# Editing a minibinder against a Heliobacterium Spo0A homolog

The target, from a Heliobacterium homolog of stage 0 sporulation protein A: MGTSSDKKSENGKTIIQTDNSSVTVLLVEDNLMNQKLMKILLNKLGYKVDCVNNGLESLTAVTEHQYSLILMDIQMPIMDGLEATRNIRKNEHQYVKNTPIIAVSANRMDEYRDRCFAAGMNDYISKPIEIDELKTKLNYFLSKNCA

The starting minibinder, 83 residues long: SALERAARELRRWARRARRRIAEVGDEELARDFDHFLDQAMRYLEDYARTASDEAVEELAEEIIREFEEALRVQIEEARRRSQ

Here is the predicted structure of the unmutated complex.
């Protein structure tokens, strides 16, 4: 007879995100101040974060680590987020090729959003970033139960 | 309130930071600074909805420390470009 562990319930909710520490997000952002702010936010949400400064560095990063999700700023020097995404989607390794990518952009126009999806991005967040929206989108892509 | 104290501290630091940015004359840095300061204020306000007073004040201090580190690098780079 095995002793079952009690589920930890708070307000009748089942806790399904007990160890986000195994989830690493790649943040692709050219502004150092925004890197710092976003890293603080994501760490408070329970995620590990690696930061790179542009799209080209993101291509190297995905060959060195397996990321659960990429937050990809669009407007960056050297290689922008659209081109970086196109290159990631051409990677020979399926886990890299299929990594969820959420675009982060100041542009709210529908045509710009369509360009992000055409490049192979999975979702889009407009700046300024709303915390509840970011949290919802992260949960959607990082949880098997969101579908 | 802790949110009011935290926001006042961040704004006080930001006024000093803006003067340092103005000294190097980098308009893009100035616009970026104001933009990300606004985002930091929004995050602080959102965090304060559920966090303890101590946690809110600690977050503001952490933001200031991290922004100061980034700003020192960015100002140094701007000064080097002006040569």
């Amino acid at each position: 007879m095995g002793t079952s562990s009690d589920k930890k319930s708070e307000n009748g909710k089942t806790i399904i995100q007990t160890d986000n520490s195994s989830v690493t997000v790649l943040l692709v952002e050219d502004n150092l101040m925004n890197q710092k702010l976003m890293k603080i936010l994501l760490n408070k949400l329970g995620y590990k974060v690696d930061c790179v400064n542009n799209g080209l560095e993101s291509l190297t990063a995905v060959t060195e680590h397996q990321y659960s999700l990429i937050l990809m700023d669009i407007q960056m020097p050297i290689m922008d987020g659209l081109e970086a995404t196109r290159n990631i989607r051409k990677n020979e390794h399926q886990y890299v090729k299929n990594t969820p990518i959420i675009a982060v952009s100041a542009n709210r126009m529908d045509e710009y959003r369509d360009r992000c999806f055409a490049a192979g991005m999975n979702d889009y967040i407009s700046k300024p970033i709303e915390i509840d929206e970011l949290k919802t989108k992260l949960n959607y892509f990082l949880s098997k139960n969101c579908a | 309130s802790a949110l009011e104290r935290a926001a006042r501290e961040l704004r006080r630091w930001a006024r000093r930071a803006r003067r340092r940015i103005a000294e190097v004359g980098d308009e893009e840095l100035a616009r970026d600074f104001d933009h990300f300061l606004d985002q930091a204020m929004r995050y602080l306000e959102d965090y304060a909805r559920t966090a303890s007073d101590e946690a809110v004040e600690e977050l503001a201090e952490e933001i200031i420390r991290e922004f100061e580190e980034a700003l020192r690098v960015q100002i140094e780079e701007a000064r080097r470009r002006s040569q």

The site is largely helical. Target L32, M33, L37, I40, L41 and L45 form a hydrophobic stretch beside P128, I129 and I131, with polar N31, N34, K36, K44, D132 and K135 around them. The binder meets it with helices 2 and 3.

All structures and binding effects here are model predictions, and experiments might disagree. Each mutant is built on, and compared with, the incumbent, our best design so far.

## E62Q and Q74H

On helix 3, binder E62 lies against target I40, and binder Q74 grazes target N31, L32 and M33. Is the binder weaker or stronger with E62Q and Q74H?

Prediction: Much weaker.

Q62 keeps the I40 contact and H74 settles on target L32, while binder L71 leaves target M33. These small shifts do not explain so large a drop.

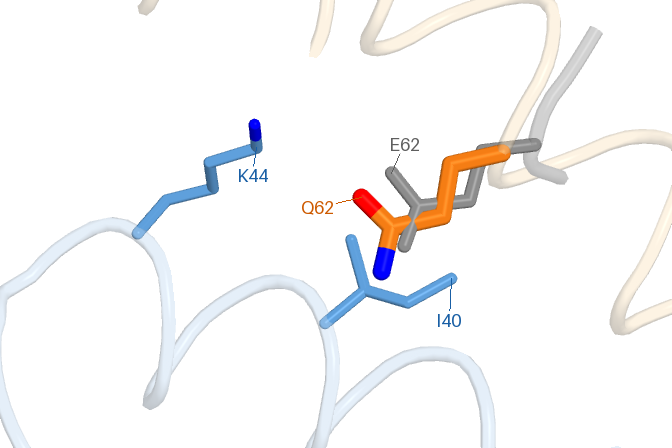
E62Q near target I40 and K44, with the old side chain gray, the new one orange and target residues blue. In every panel, a dashed line is a polar contact in that particular model; only those that persist from model to model count as bonds in the text.

## L59A and I63V

Binder L59 and I63 both brush target I40, and L59 also skims K44. What does shortening both do to binding?

Prediction: Negative.

A59 has no steady target contact, and V63 still only brushes I40. The lost hydrophobic bulk may have supported helix 3.

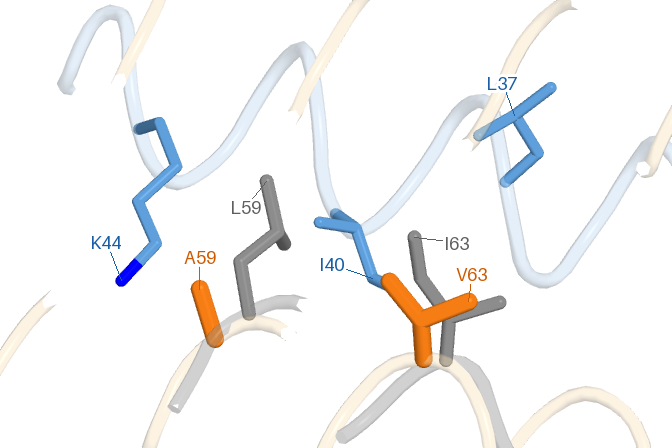
I63V and L59A with target L37, I40 and K44.

## D32F and Y43W

On helix 2, binder D32 hydrogen-bonds to target N31, and binder Y43 rests on target L41 and I131. Is this mutant an improvement or a regression?

Prediction: A large regression.

F32 cannot make that hydrogen bond. W43 spreads over target L37, M38, L41, I129 and I131 and bonds to the I129 backbone. More contact need not mean a better fit, though either edit could be responsible.

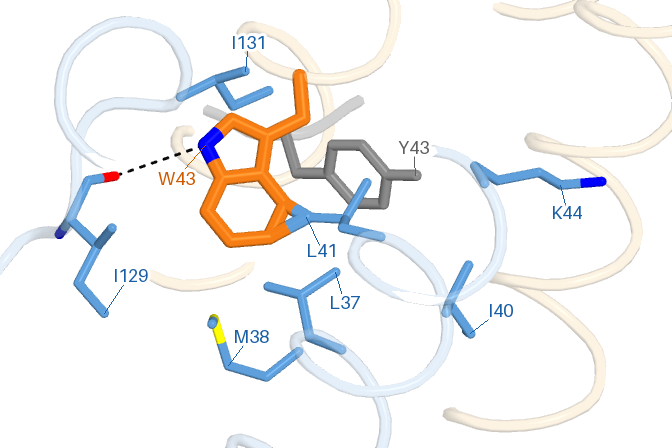
Y43W among target L37, M38, L41, I129 and I131.

## D46E and E69D

Binder D46 touches target I131, close to the like charge of D132. Binder E69 forms a salt bridge with target K36. Does swapping the lengths of these acids push affinity up or down?

Prediction: Far down.

E46 still sits by D132, and D69 loses the bridge. The longer acid may aggravate the repulsion, but this pair cannot separate the two effects.

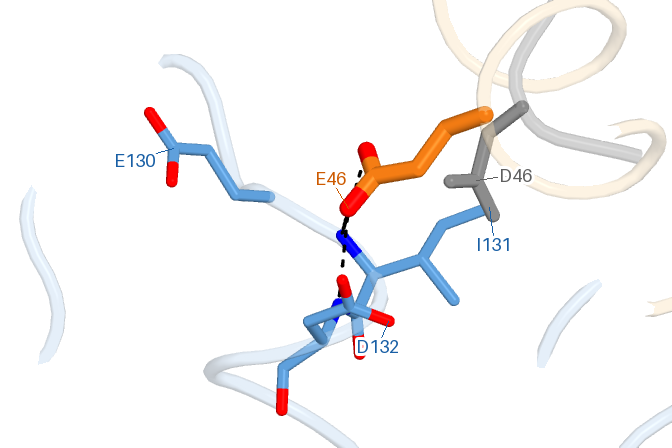
D46E beside target E130, I131 and D132.

## F33K and A70L

Binder F33 and A70 both contact target M33, and A70 also meets target L32. Weaker or stronger with lysine and leucine in their places?

Prediction: Weaker.

Both new residues keep those partners, but binder F36 leaves target N31 and N34, and binder E69 loses its salt bridge. The larger leucine may nudge the helices out of position.

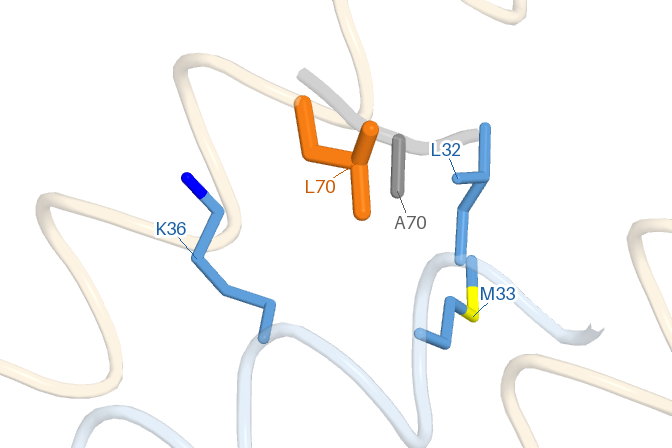
A70L with target L32, M33 and K36.

## Y43F and Q74M

Binder Y43 lies on target L41 and I131, while binder Q74 skims target N31, L32 and M33. What is the effect of making both less polar?

Prediction: Positive.

F43 contacts target I40, L41 and K44, and M74 sits on target M33. Binder Q39 gains a hydrogen bond to the target I129 backbone and binder D46 a salt bridge to target K135, although binder D32 loses its bond to target N31. Shedding polar groups probably suits this greasy surface. Both edits enter the new incumbent.

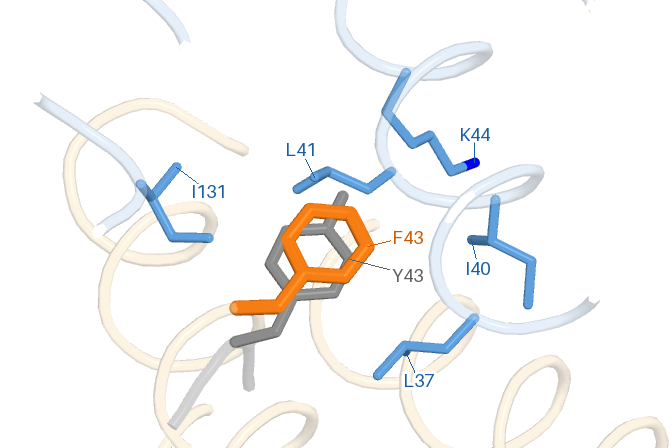
Y43F among target L37, I40, L41, K44 and I131.

## Q39Y and F67R

Binder Q39 touches target L37, P128 and I129 and bonds to the I129 backbone. Binder F67 covers target M33 and L37. Do these edits improve on the incumbent or fall behind it?

Prediction: They fall far behind.

No reliable bound structure emerges. Plausibly, tyrosine cannot reproduce the backbone bond, and arginine brings charge onto a hydrophobic patch.

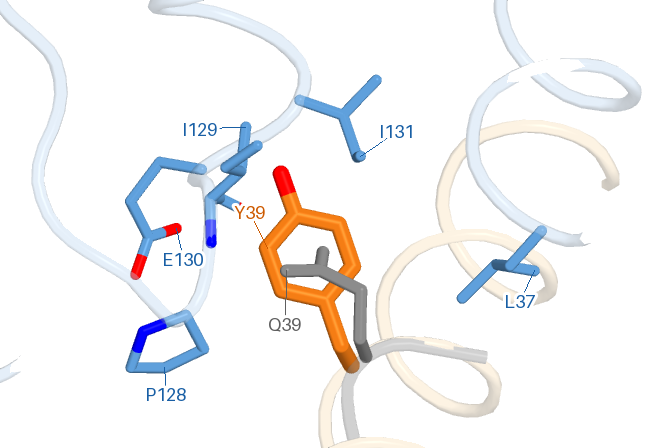
Q39Y laid onto the earlier design's pose, with target L37, P128, I129, E130 and I131.

## A40G and D46W

Binder A40 contacts target L37. Binder D46 touches target I131 and pairs with K135, but remains near D132. Which way do glycine and tryptophan move affinity?

Prediction: Up.

W46 lies on target L45 and I131 and hydrogen-bonds to D132, plausibly turning a repulsion into an attraction. G40 only grazes target L37, while binder F43 gains target L37 and I131, perhaps using the freed space. Both edits are carried forward in the new incumbent.

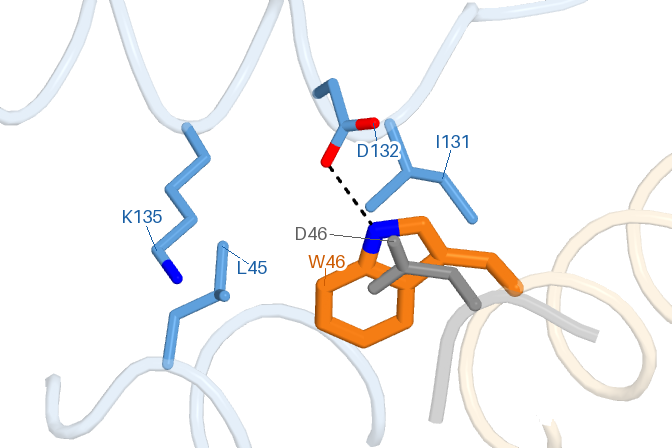
D46W with target L45, I131, D132 and K135.

## F43S and E62P

Binder F43 now touches target L37, I40, L41, K44 and I131, and binder E62 lies on target I40. Is the mutant weaker or stronger?

Prediction: Much weaker.

The binder cannot be placed with confidence. Serine removes a central hydrophobic ring and proline tends to break helices, so either could suffice.

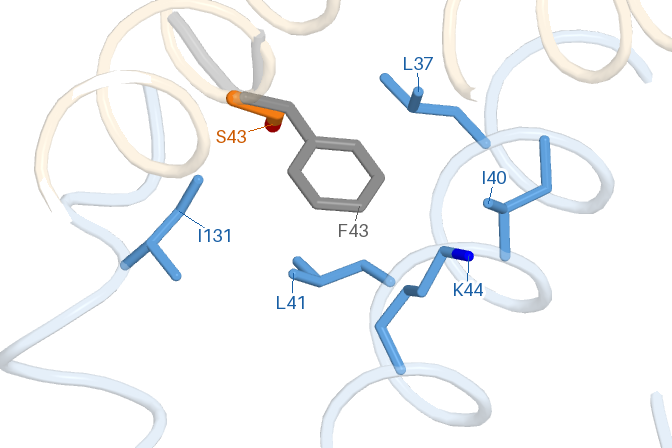
F43S laid onto the earlier design's pose, with target L37, I40, L41, K44 and I131.

## F33V and A70Y

Binder F33 rests on target M33, and binder A70 on target L32 and M33. How does shrinking one and enlarging the other affect binding?

Prediction: Negatively.

V33 hardly reaches M33. Y70 keeps alanine's partners, but binder V73 leaves target L32, binder F43 leaves target I131, and the salt bridge from binder E69 goes. Bulk at 70 may again be shifting the binder.

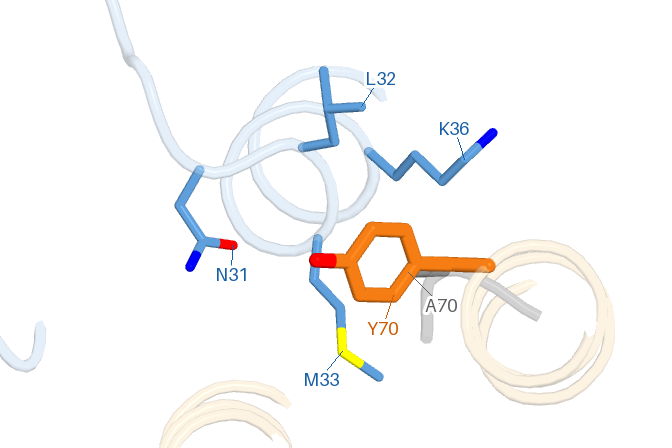
A70Y with target N31, L32, M33 and K36.

## L37G and E69D

Binder L37 only grazes target M33, while binder E69 pairs with target K36. Improvement or regression?

Prediction: Neither; it performs on par.

G37 remains marginal, and D69 loses the bridge at no evident cost, perhaps because binder E66 also pairs with K36. This casts suspicion on D46E in the earlier pairing, although the incumbent has changed since.

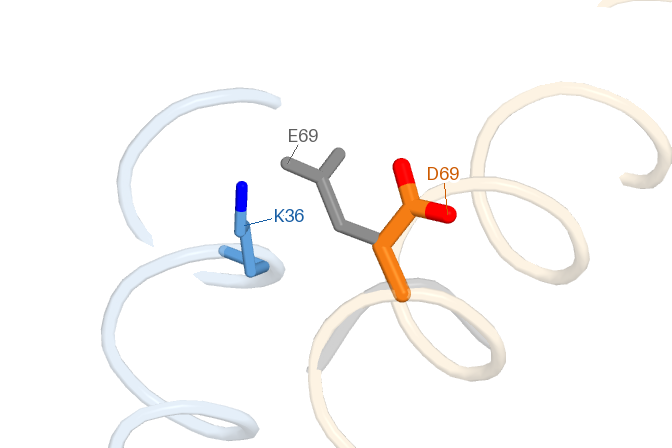
E69D and target K36.

## L37V and E62L

Binder L37 skims target M33, and binder E62 touches target I40. Do valine and leucine raise or lower affinity?

Prediction: Neither, it seems.

Both contacts persist. Glutamate probably meets I40 through its carbon stem, so leucine adds little.

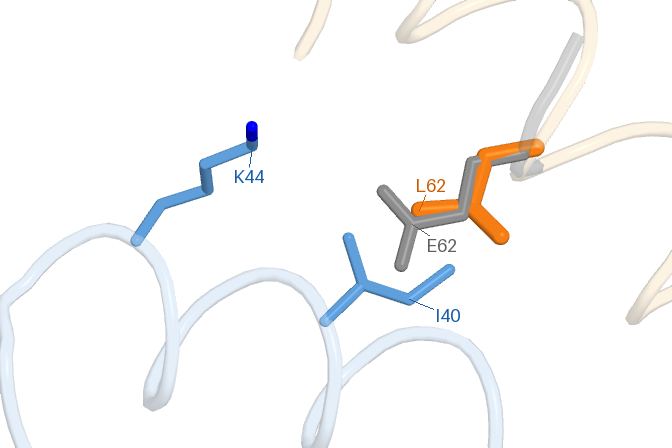
E62L near target I40 and K44.

## L37Y and E62R

Take the same binder positions, by target M33 and I40. Weaker or stronger with a ring at 37 and the opposite charge at 62?

Prediction: Neither.

Y37 still only brushes M33, and R62 lies on I40. Charge at 62 appears unimportant here, which hints that Q74H drove the earlier loss with E62Q.

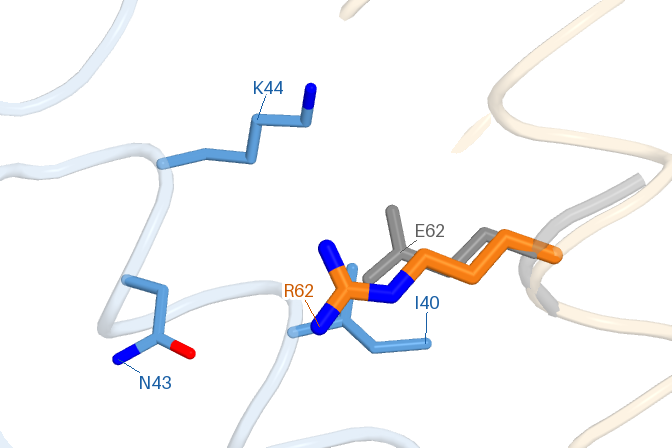
E62R near target I40, N43 and K44.

## A70Y and M74R

Binder A70 contacts target L32 and M33, and binder M74 also lies on M33. What is the effect of these edits?

Prediction: Negative.

Y70 extends to target K36, but R74 finds no stable partner. Binder F33 leaves target M33, and binder F36 trades target N31 and N34 for L37. Crowding at 70 and the loss of methionine's nonpolar contact are both plausible causes.

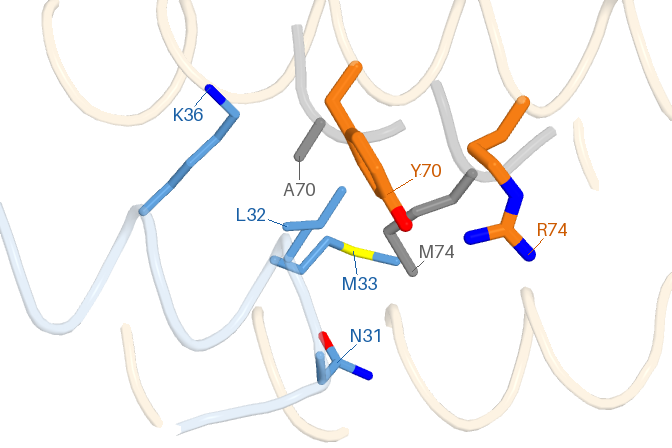
A70Y and M74R with target N31, L32, M33 and K36.

## R49M and E66R

Binder R49 forms a salt bridge with target D132. Binder E66 forms one with target K36 and also touches I40. Does this mutant gain or lose ground?

Prediction: Neither; it matches the incumbent.

M49 has no lasting target contact, while R66 still lies along K36 and I40. Both bridges go, suggesting they contribute little, as is common for pairs exposed to water.

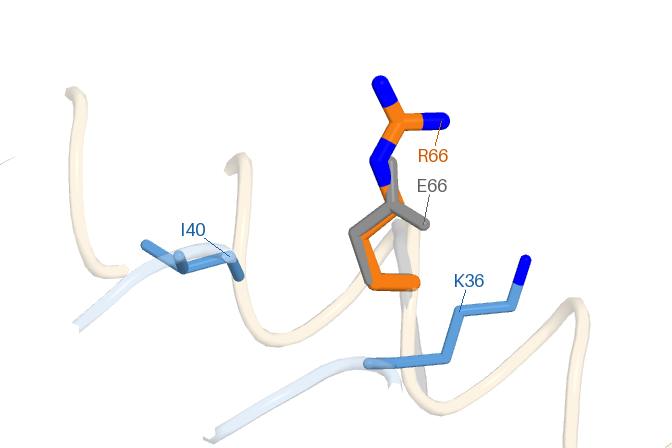
E66R with target K36 and I40.

## F43Y and W46D

Binder F43 spans target L37, I40, L41, K44 and I131. Binder W46 covers target L45 and I131 and bonds to D132. Does restoring the starting residues send affinity up or down?

Prediction: Down.

Y43 gives up I40 and K44, D46 keeps only I131, and binder Q39 loses its bond to the target I129 backbone. With G40 and M74 retained, the drop shows that F43, W46 or both matter in the model.

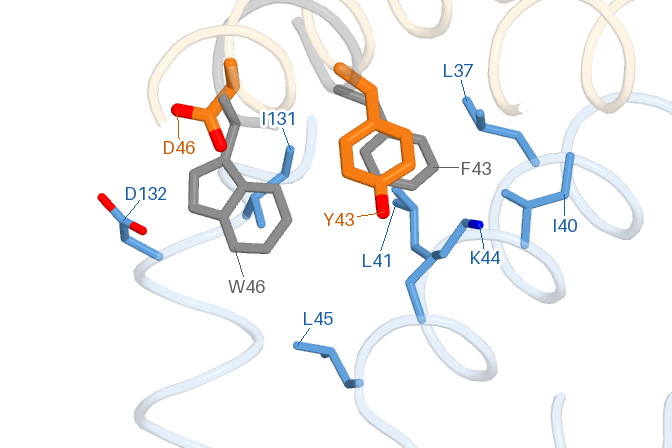
F43Y and W46D with target L37, I40, L41, K44, L45, I131 and D132.

## I63V and E69N

Binder I63 now contacts target L37, and binder E69 pairs with target K36. Weaker or stronger with valine and asparagine?

Prediction: Neither.

V63 keeps L37, while N69 lets go of the target, so the bridge again looks dispensable. Tolerance of valine points tentatively to L59A as the earlier liability.

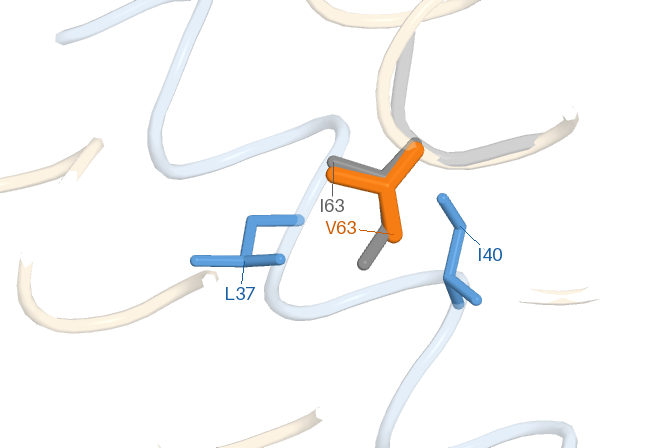
I63V with target L37 and I40.

## A55Q and E66G

Binder A55 makes no steady target contact. Binder E66 lies on target K36 and I40, with a salt bridge to K36. What do these edits do to binding?

Prediction: The effect is neutral.

Q55 stays clear of the target and G66 merely grazes K36. Binder E62 picks up a salt bridge to target K44, which may offset the loss.

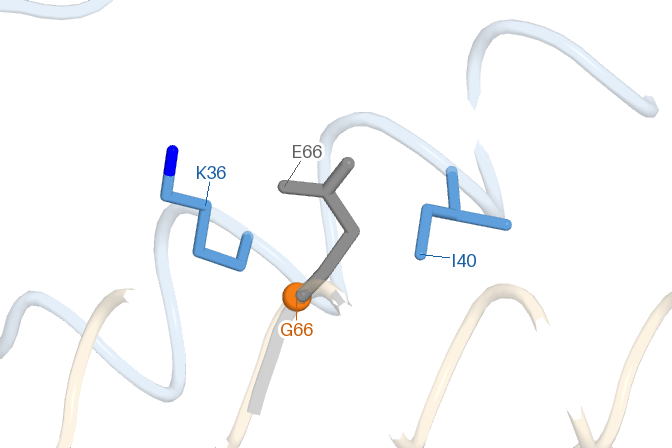
E66G with target K36 and I40.

## Q39M and W46L

Binder Q39 touches target L37, P128 and I129, and binder W46 touches target L45 and I131. They also hydrogen-bond to the I129 backbone and D132, respectively. Are methionine and leucine an improvement or a regression?

Prediction: A large regression.

M39 keeps L37 and I129, and L46 only I131. Both hydrogen bonds vanish, as does the bridge from binder R49 to target D132. Hydrophobicity alone seems a poor substitute for shape and a hydrogen-bond donor.

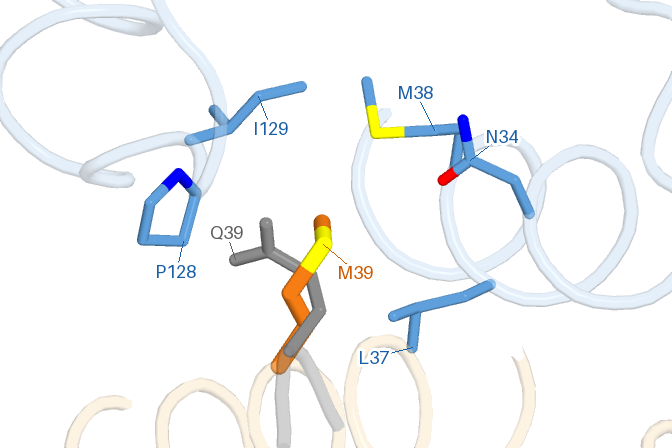
Q39M with target N34, L37, M38, P128 and I129.

## What this target wants

The best design carries A40G, Y43F, D46W and Q74M. It is predicted to bind better than the start, with a confidently modelled interface.

Its sequence: SALERAARELRRWARRARRRIAEVGDEELARDFDHFLDQGMRFLEWYARTASDEAVEELAEEIIREFEEALRVMIEEARRRSQ

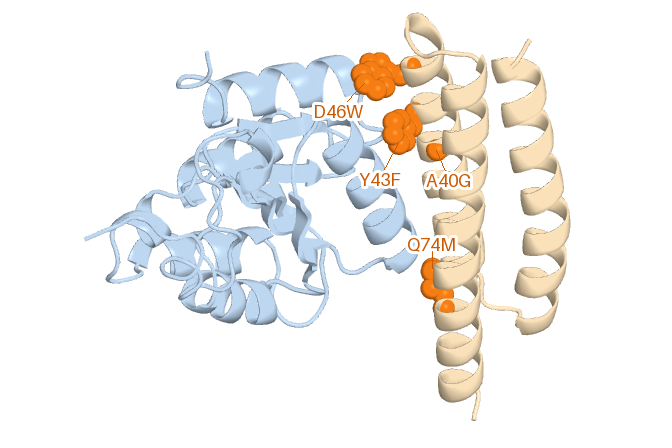
The whole final complex, with the target pale blue, the binder pale orange and side chains that differ from the start as orange spheres.

Because edits came in pairs, individual roles remain inferences. On binder helix 2, the predictions favor phenylalanine at 43 in the patch around target L41, with a small neighbor at 40. They favor tryptophan at 46, covering target L45 and I131 while bonding to D132, and glutamine at 39 for the target I129 backbone.

Around target M33, they favor nonpolar binder residues: F33, F67, M74 and a small alanine at 70. Binder positions 37, 49, 62, 66 and 69 tolerate varied side chains, and the salt bridges tested appear individually expendable.

The predictions argue against bulk at binder position 70, charge against target M33, an acid at 46 facing target D132, and proline within helix 3.